# Reading a nanobody's interface with FliS

The starting design is a nanobody lying against helices and the N-terminal segment of FliS, a flagellar biosynthesis protein from Rhodobacterales.

Target sequence: MRDKPMNELSPQMIYKRTQATAVPELNDVHDLIYVTLKELHRSLAVLNEKPTFGSDVHNNHSSRALTALYVLQVSLDFDRGGEIATNLFKLYEYCRSQLVGLSTRDESADISTSLTIITELLDAWKRIK

Starting binder: QVQLQESGGGLVQAGGSLRLSCAASGRTISELSVAWFRQTPGKEREFVAAILRVLGLTLYADSVKGRLTISRGNAKNTVSLQMNVLKPDDTAVYYCAASELLLLLDYDYWGQGTQVTVSS

The two are predicted to dock like this:
């Protein structure tokens, strides 16, 4: 169906080119973002199982998730990506705020919504190629 | 089970305005991501605008940016599409569609459509 807004997205319009490629290569940008989303998804899945606060598992996956979010956010190209890039930034910021809440033992922190957001985004990214 | 009903279509002169509404029954509209599509005879259905379940984020097709505004009215359980500075090219059947997904990647529910006709 060509009635899905996410099917018309281009990684090269949404995310900045890496310094490793002087010429735009769709596969490099797509692969970088895809791997980063997979790492974020993995860490959110682990954190969603509520590992003991302060444990190595909790701390390692919290750090990995925050790092992945940082990479995703700084990689956005707001000039070329426009509204899509702005929306993605807001989604990543929401996820980051929930991770910070988890680290400060905020009972209202919700990792499950963040996991769902990243799962749906990862699925969309697979379809774009 | 969710049912969607569009309203607000009609005949308007170029440069005019219309407000389309998509009413939901069976579910609370804030639990859904909602999009508007339009279709003219002989052409593929075209995305117009969306308001996502997550954070109320909005998206617009390039062809309508600055002229159309999508909003959610939780009290009336509706999503509205305010259409300004209408052009003959905006003539189409407008459909609302909805999804339980946060990001509106697939559309589970569709309305019957409402005709918008813009005369020059």
């Amino acid at each position: 169906m060509r009635d899905k807004p996410m099917n018309e997205l281009s990684p090269q319009m949404i995310y900045k080119r890496t310094q490793a490629t002087a010429v735009p290569e769709l596969n490099d940008v797509h692969d970088l973002i895809y791997v980063t989303l997979k790492e974020l998804h993995r860490s959110l899945a682990v954190l969603n199982e509520k590992p003991t606060f302060g444990s190595d598992v909790h701390n390692n996956h919290s750090s990995r998730a925050l790092t992945a979010l940082y990479v995703l956010q700084v990689s956005l190209d707001f000039d070329r990506g426009g509204e899509i890039a702005t929306n993605l930034f807001k989604l990543y910021e929401y996820c980051r705020s929930q991770l910070v809440g988890l680290s400060t033992r905020d009972e209202s922190a919700d990792i499950s919504t963040s996991l769902t957001i990243i799962t749906e985004l990862l699925d969309a990214w697979k379809r774009i190629k | 089970q969710v049912q969607l009903q569009e309203s607000g279509g009609g005949l308007v002169q170029a440069g005019g305005s219309l407000r389309l509404s998509c009413a939901a029954s069976g579910r609370t509209i804030s639990e859904l991501s909602v999009a508007w599509f339009r279709q003219t005879p002989g052409k593929e259905r075209e995305f117009v605008a969306a308001i996502l379940r997550v954070l109320g984020l909005t998206l617009y097709a390039d062809s309508v940016k600055g002229r159309l505004t999508i909003s959610r009215g939780n009290a009336k359980n509706t999503v509205s599409l305010q259409m300004n500075v209408l052009k003959p090219d905006d003539t189409a059947v407008y459909y609302c569609a909805a999804s339980e997904l946060l990001l509106l990647l697939d559309y589970d529910y569709w309305g019957q459509g409402t005709q918008v006709t813009v005369s020059s």

Numbering is sequential along each chain, not by antibody convention. In the binder's CDR2, Val54, Leu55 and Leu57 cover the surface around target Leu91. CDR3 leucines surround target Glu120, while binder Asp106 and Tyr107 reach the N-terminal segment.

All structures are modelled, and all binding outcomes are predicted rather than measured. Each mutant is compared with the parent, the best design so far, and only improvements carry forward.

## 1. p.Leu103Lys and p.Leu105Lys

Problem: How does this mutant's affinity compare with the parent's?

Solution: It is predicted to fall far short. Leu103 touches target Leu91, Glu120 and Leu121, and Leu105 touches target Met6, Glu120 and Ala124. The mutant cannot be placed reliably, perhaps because burying charge among hydrophobic residues is costly.

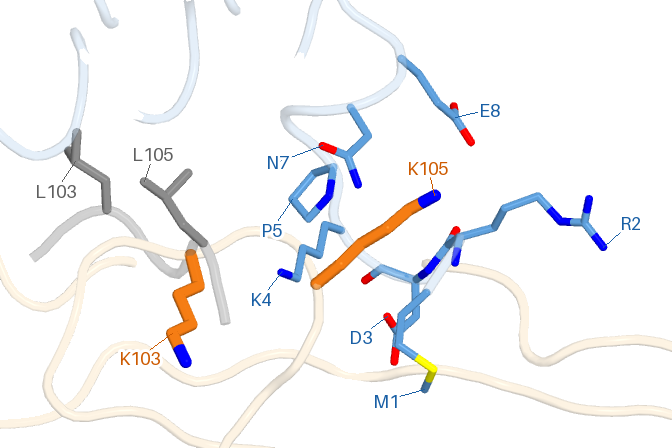
The mutations p.Leu103Lys and p.Leu105Lys overlaid on the parent's pose, with old side chains gray, new ones orange, and target residues including Lys4 and Pro5 blue. Dashes in these pictures mark polar contacts in a single prediction; the text counts only contacts that most of the models share.

## 2. p.Val54Trp

Problem: Should we prioritize this mutant?

Solution: No; predicted binding falls. Val54 rests against target Leu91 and Ile117. Tryptophan yields no dependable pose and may be too bulky here.

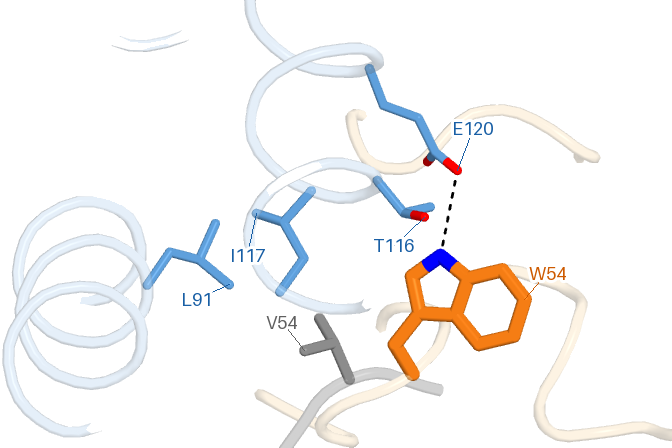
The p.Val54Trp site with target Leu91, Ile117 and Glu120.

## 3. p.Leu59Tyr and p.Leu105His

Problem: Would these mutations make a poorer binder?

Solution: No, it is predicted to be about as good. Tyr59 keeps target Glu83 and Ile84 and trades Pro5 for Met6. His105 retains only target Ala124, suggesting that Leu105's other contacts are dispensable or compensated.

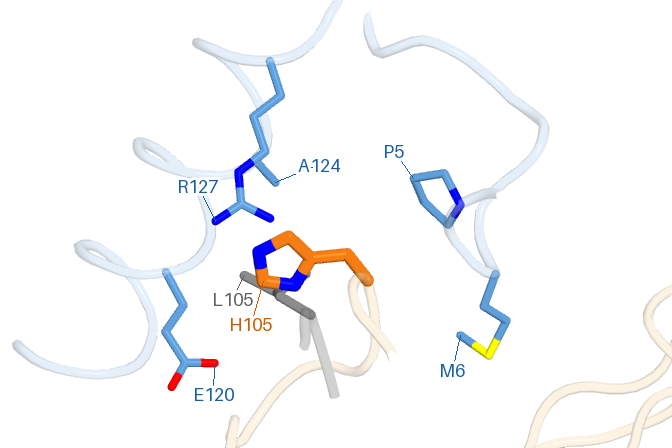
The p.Leu105His site with target Met6, Glu120 and Ala124.

## 4. p.Leu101Asn and p.Asp106Met

Problem: What is the verdict on this pair?

Solution: Unfavorable: much weaker predicted binding. Leu101 lies against target Glu120, and Asp106 forms salt bridges with target Lys4 and Arg127. Methionine cannot make those bridges, but the mutant's pose is uncertain and either mutation could be responsible.

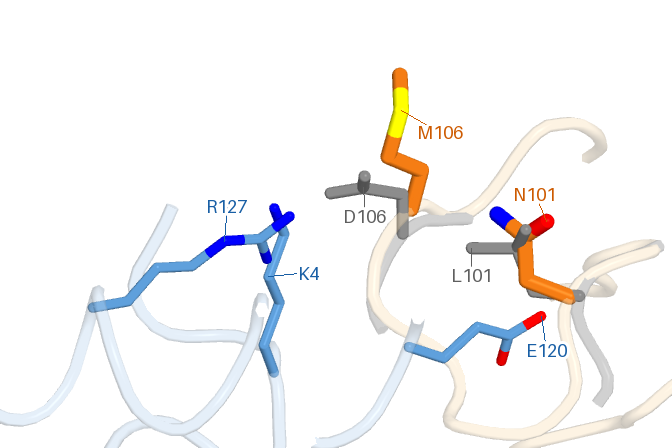
The mutations p.Leu101Asn and p.Asp106Met overlaid on the parent's pose, with target Lys4, Glu120 and Arg127.

## 5. p.Leu104Gly

Problem: Which binds more strongly, mutant or parent?

Solution: The mutant is predicted to, and it becomes the parent. Both residues merely graze target Pro5, and binder Leu59 loses target Ile84, so contacts do not explain the gain. Glycine may ease the loop's backbone.

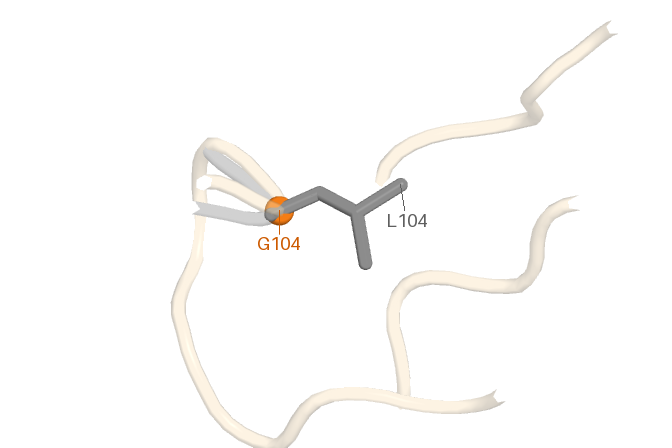
The p.Leu104Gly site, with no target residue near enough to draw.

## 6. p.Val54Leu and p.Leu57Asp

Problem: How does this pair measure up to the parent?

Solution: Its predicted affinity is far lower. Val54 meets target Leu91 and Ile117, while Leu57 spans target Asn87, Lys90 and Leu91. No convincing pose emerges; crowding at 54 or buried charge at 57 could explain it.

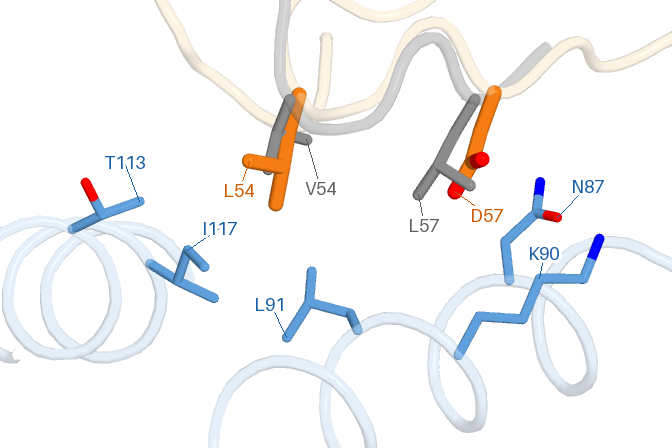
The p.Val54Leu and p.Leu57Asp sites with target Asn87, Lys90, Leu91 and Ile117.

## 7. p.Leu103Phe

Problem: Does this mutant deserve priority?

Solution: No; predicted binding drops sharply. Leu103 nestles against target Leu91 and Leu121, its backbone hydrogen-bonded to target Glu120. Phenylalanine is hydrophobic too, yet leaves the pose unresolved, so shape probably matters.

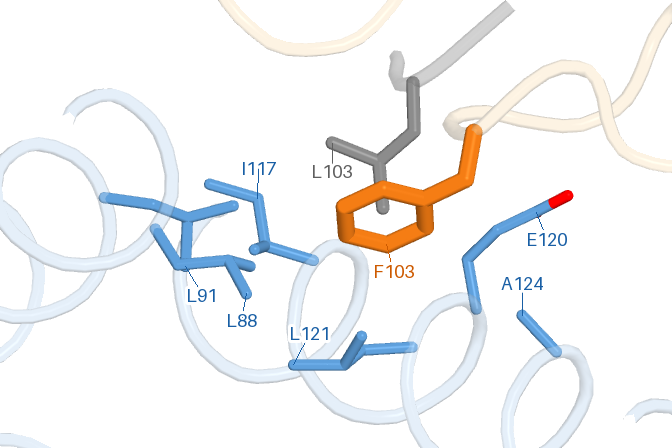
The p.Leu103Phe site with target Leu91, Glu120 and Leu121.

## 8. p.Tyr107Met

Problem: Suppose methionine sits here. Does binding suffer?

Solution: Yes, a poorer binder is predicted. Tyr107 leans on target Pro5, whereas methionine finds no lasting partner. Binder Leu105 also loses target Glu120 and Ala124, and Asp106 its bridge to target Arg127, suggesting that tyrosine helps position the loop.

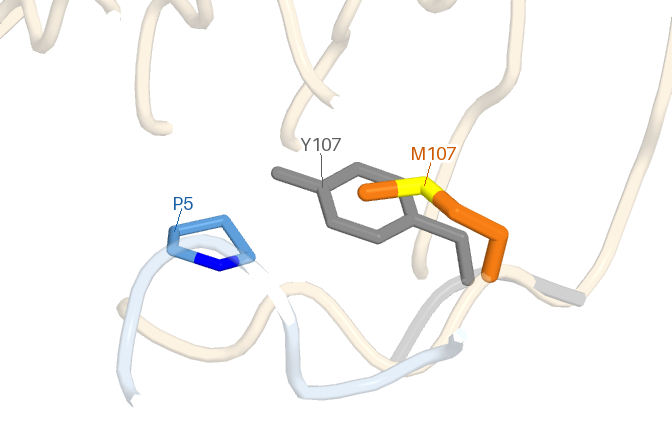
The p.Tyr107Met site with target Pro5.

## 9. p.Gly104Thr and p.Tyr107Phe

Problem: What verdict do these mutations earn?

Solution: Unfavorable, with far weaker computed binding. Gly104 skims target Pro5 and Tyr107 rests on it, but the mutant has no trustworthy pose. Losing glycine's flexibility or tyrosine's hydroxyl might matter.

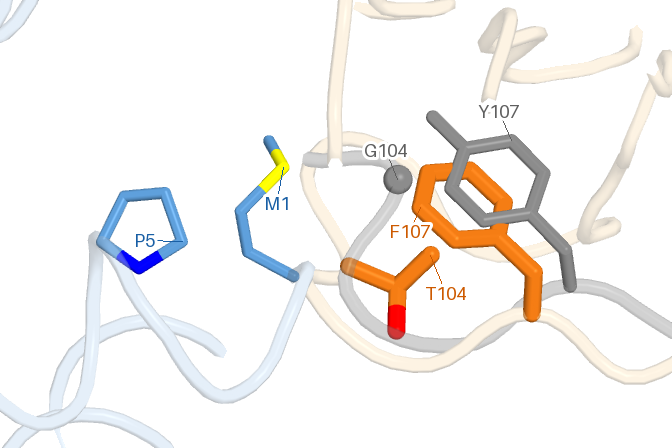
The p.Gly104Thr and p.Tyr107Phe sites with target Met1 and Pro5.

## 10. p.Leu57Ser and p.Leu101Tyr

Problem: Which ranks higher, this mutant or the parent?

Solution: The parent, by a wide predicted margin. Serine may be too small to replace Leu57 against target Asn87, Lys90 and Leu91, and tyrosine may fit poorly where Leu101 meets target Glu120. The mutant's placement is uncertain.

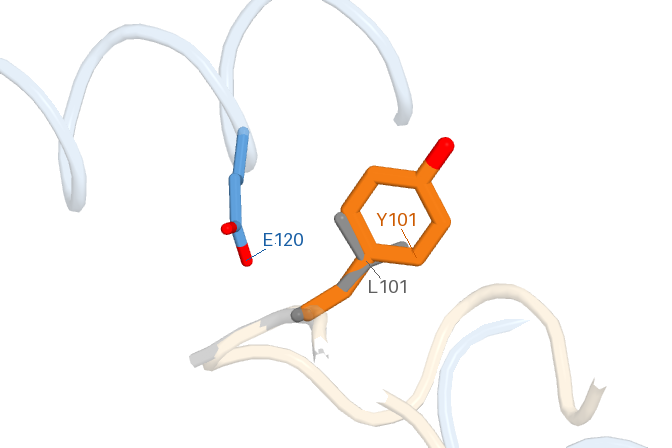
The mutation p.Leu101Tyr overlaid on the parent's pose, with target Glu120.

## 11. p.Leu102Asn and p.Asp106Ser

Problem: How does this mutant compare in affinity?

Solution: It is predicted to fall short. Asn102 trades packing against target Thr116 for Ile117 and Glu120, adding a hydrogen bond to the latter. However, Ser106 lacks the bridges to target Lys4 and Arg127, and binder Leu105 loses target Glu120 and Ala124. These losses plausibly outweigh the new bond.

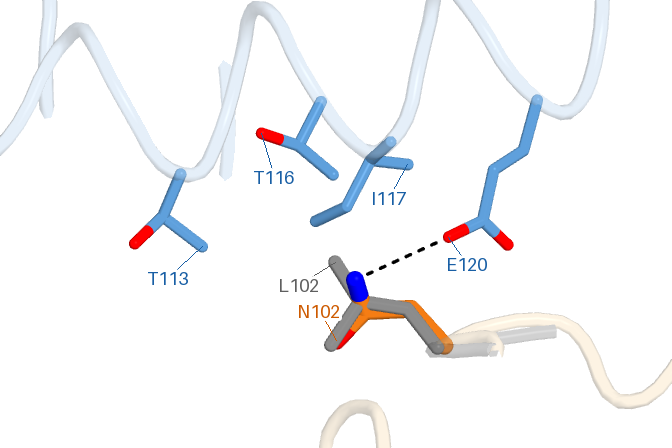
The p.Leu102Asn site with target Thr116, Ile117 and Glu120.

## 12. p.Leu101Arg

Problem: Should this mutant move up our queue?

Solution: There is no particular reason; predicted binding is about unchanged. Arginine keeps the contact with target Glu120 and forms a salt bridge with target Asp123. Repulsion from nearby target Arg127 may cancel that benefit.

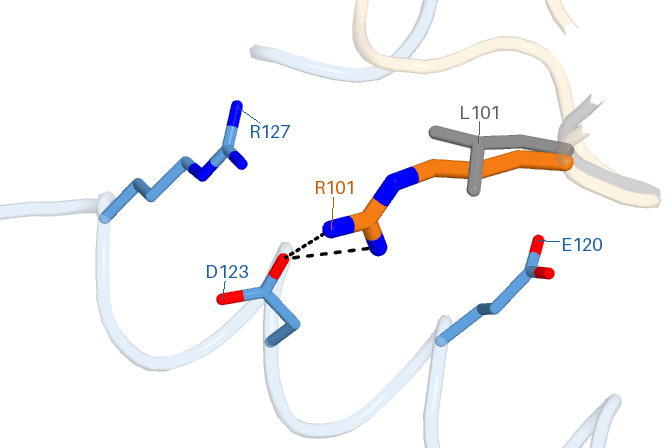
The p.Leu101Arg site with target Glu120, Asp123 and Arg127.

## 13. p.Leu52Phe and p.Leu105Gly

Problem: Would this pair weaken the binder?

Solution: No, predicted binding improves, and both mutations carry forward. Leu52 has no steady partner, but Phe52 reaches target Met6. Gly105 gives up leucine's packing against target Met6, Glu120 and Ala124. Meanwhile, binder Phe47, Leu57 and Leu102 gain packing against target Lys4, Met6 and Glu120, respectively. Together, the mutations may let the target's N-terminal segment settle better.

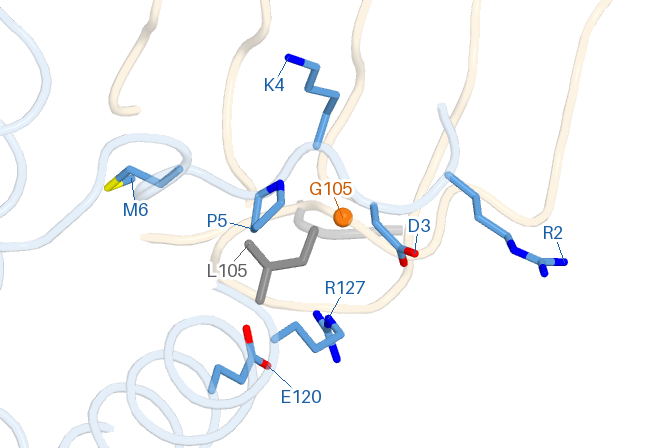
The p.Leu105Gly site with target Arg2 through Met6, Glu120 and Arg127.

## 14. p.Leu101Tyr

Problem: What is the verdict on this mutation alone?

Solution: Unfavorable: predicted binding is much weaker. Tyrosine still touches target Glu120, but target Met6 loses its contact with binder Leu57 and its backbone hydrogen bond with binder Leu103. Since flexible arginine is tolerated, the rigid ring may be disturbing the wider fit.

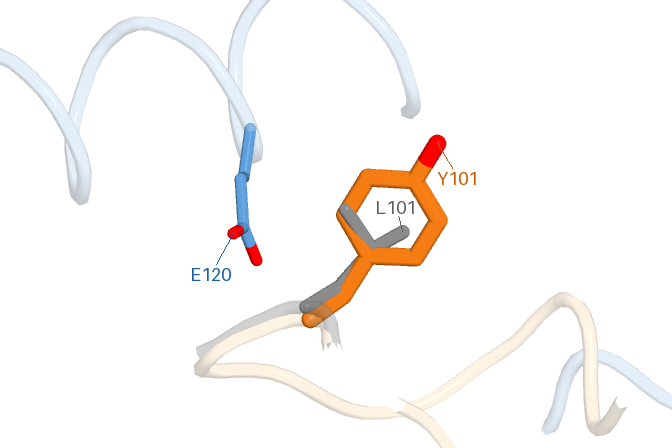
The p.Leu101Tyr site with target Glu120.

## 15. p.Tyr107Asp

Problem: Does mutant or parent hold FliS more tightly?

Solution: The parent is predicted to, by far. Its Tyr107 lies against target Lys4 and hydrogen-bonds to the backbone of target Arg2 and Lys4. Aspartate gives no reliable pose, perhaps because it lacks the ring's reach and surface.

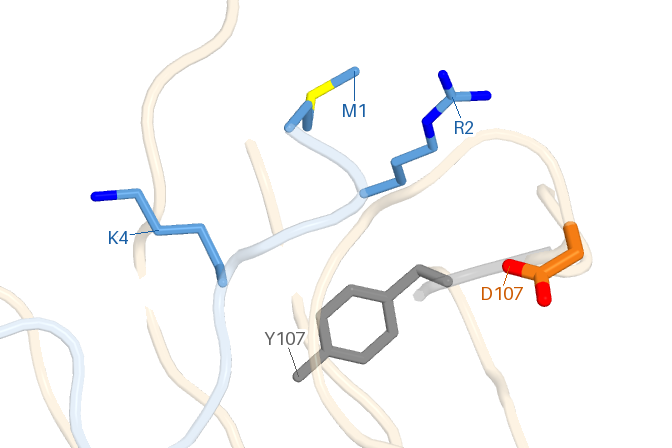
The mutation p.Tyr107Asp overlaid on the parent's pose, with target Met1, Arg2 and Lys4.

## 16. p.Leu101Arg and p.Asp108Tyr

Problem: How does this combination compare with the parent?

Solution: It is predicted to outperform the parent, and replaces it. Arg101 again touches target Glu120 and bridges to target Asp123, near Arg127. Neither residue at 108 makes steady target contact. Arginine alone is neutral in an earlier parent, so Tyr108 may contribute, but the contacts do not show how.

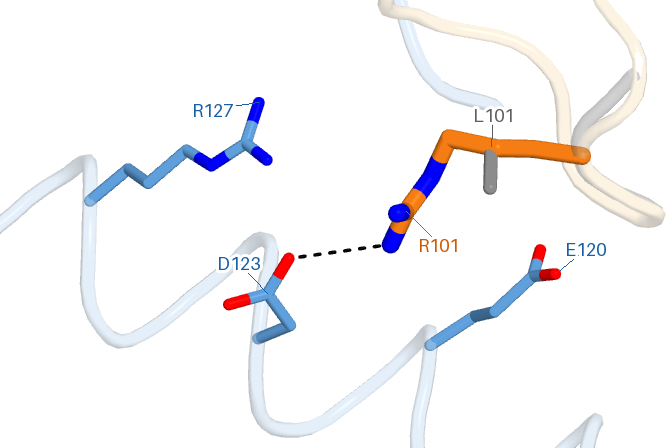
The p.Leu101Arg site with target Glu120, Asp123 and Arg127.

## 17. p.Phe52Leu and p.Gly105Leu

Problem: Should we prioritize restoring these leucines?

Solution: No; predicted binding falls. Leu105 gains target Asn7, Glu120 and Ala124, but Leu52 only brushes target Met6. The pose shifts, separating binder Phe37 and Phe47 from target Lys4, and binder Leu57 from Met6. This supports Phe52 and Gly105 as a pair.

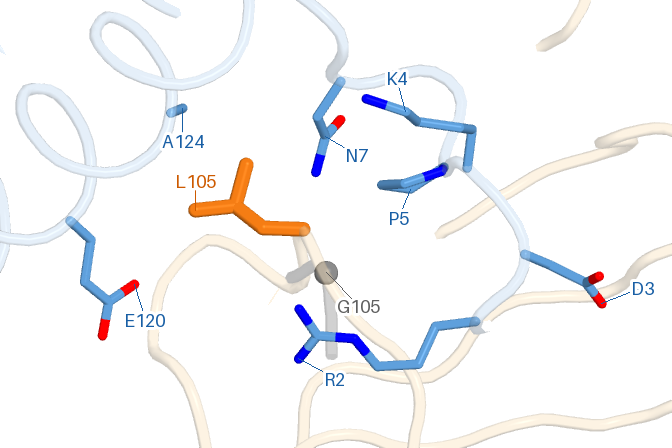
The p.Gly105Leu site with target Lys4, Asn7, Glu120 and Ala124.

## 18. p.Leu57Asn

Problem: Would asparagine here make a poorer binder?

Solution: Yes, according to the prediction. It keeps target Met6 and Asn87 but loses Lys90 and Leu91, and binder Phe37 loses target Lys4. This patch probably prefers a hydrophobic partner, consistent with the aspartate and serine mutants.

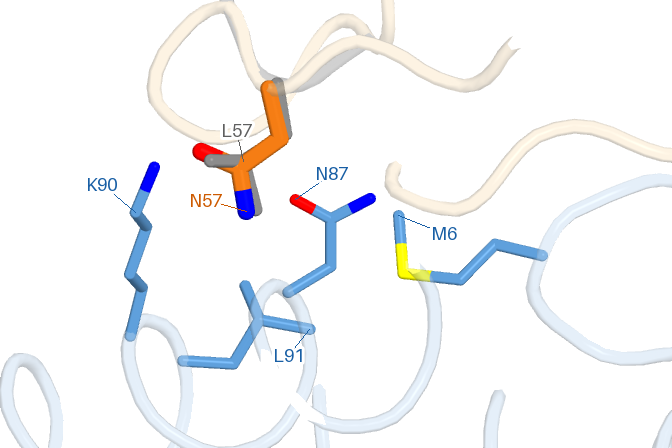
The p.Leu57Asn site with target Met6, Asn87, Lys90 and Leu91.

## What FliS wants from a binder

The best design is mutant 16, carrying p.Leu52Phe, p.Leu101Arg, p.Leu104Gly, p.Leu105Gly and p.Asp108Tyr. Its interface is confidently modelled, and its predicted binding far exceeds the starting design's.

Final binder: QVQLQESGGGLVQAGGSLRLSCAASGRTISELSVAWFRQTPGKEREFVAAIFRVLGLTLYADSVKGRLTISRGNAKNTVSLQMNVLKPDDTAVYYCAASERLLGGDYYYWGQGTQVTVSS

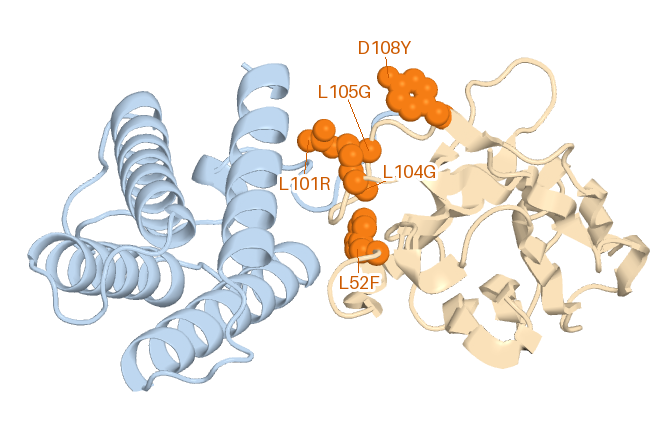
The final complex, with FliS pale blue, the binder pale orange and side chains that differ from the start as orange spheres.

The predictions favor aliphatic side chains around target Leu91: binder Val54, Leu57 and Leu103. Along the target's N-terminal segment, they favor binder Tyr107 against Lys4, and Phe52 against Met6 in combination with Gly105. They also prefer glycine at binder position 104, and Arg101 together with Tyr108. Binder Asp106, bridging to target Arg127, looks worth keeping, although it is never mutated alone.

The predictions argue against aromatic replacements at binder positions 54, 101 and 103, polar residues at 57, lysines at 103 and 105 together, and giving up tyrosine at 107.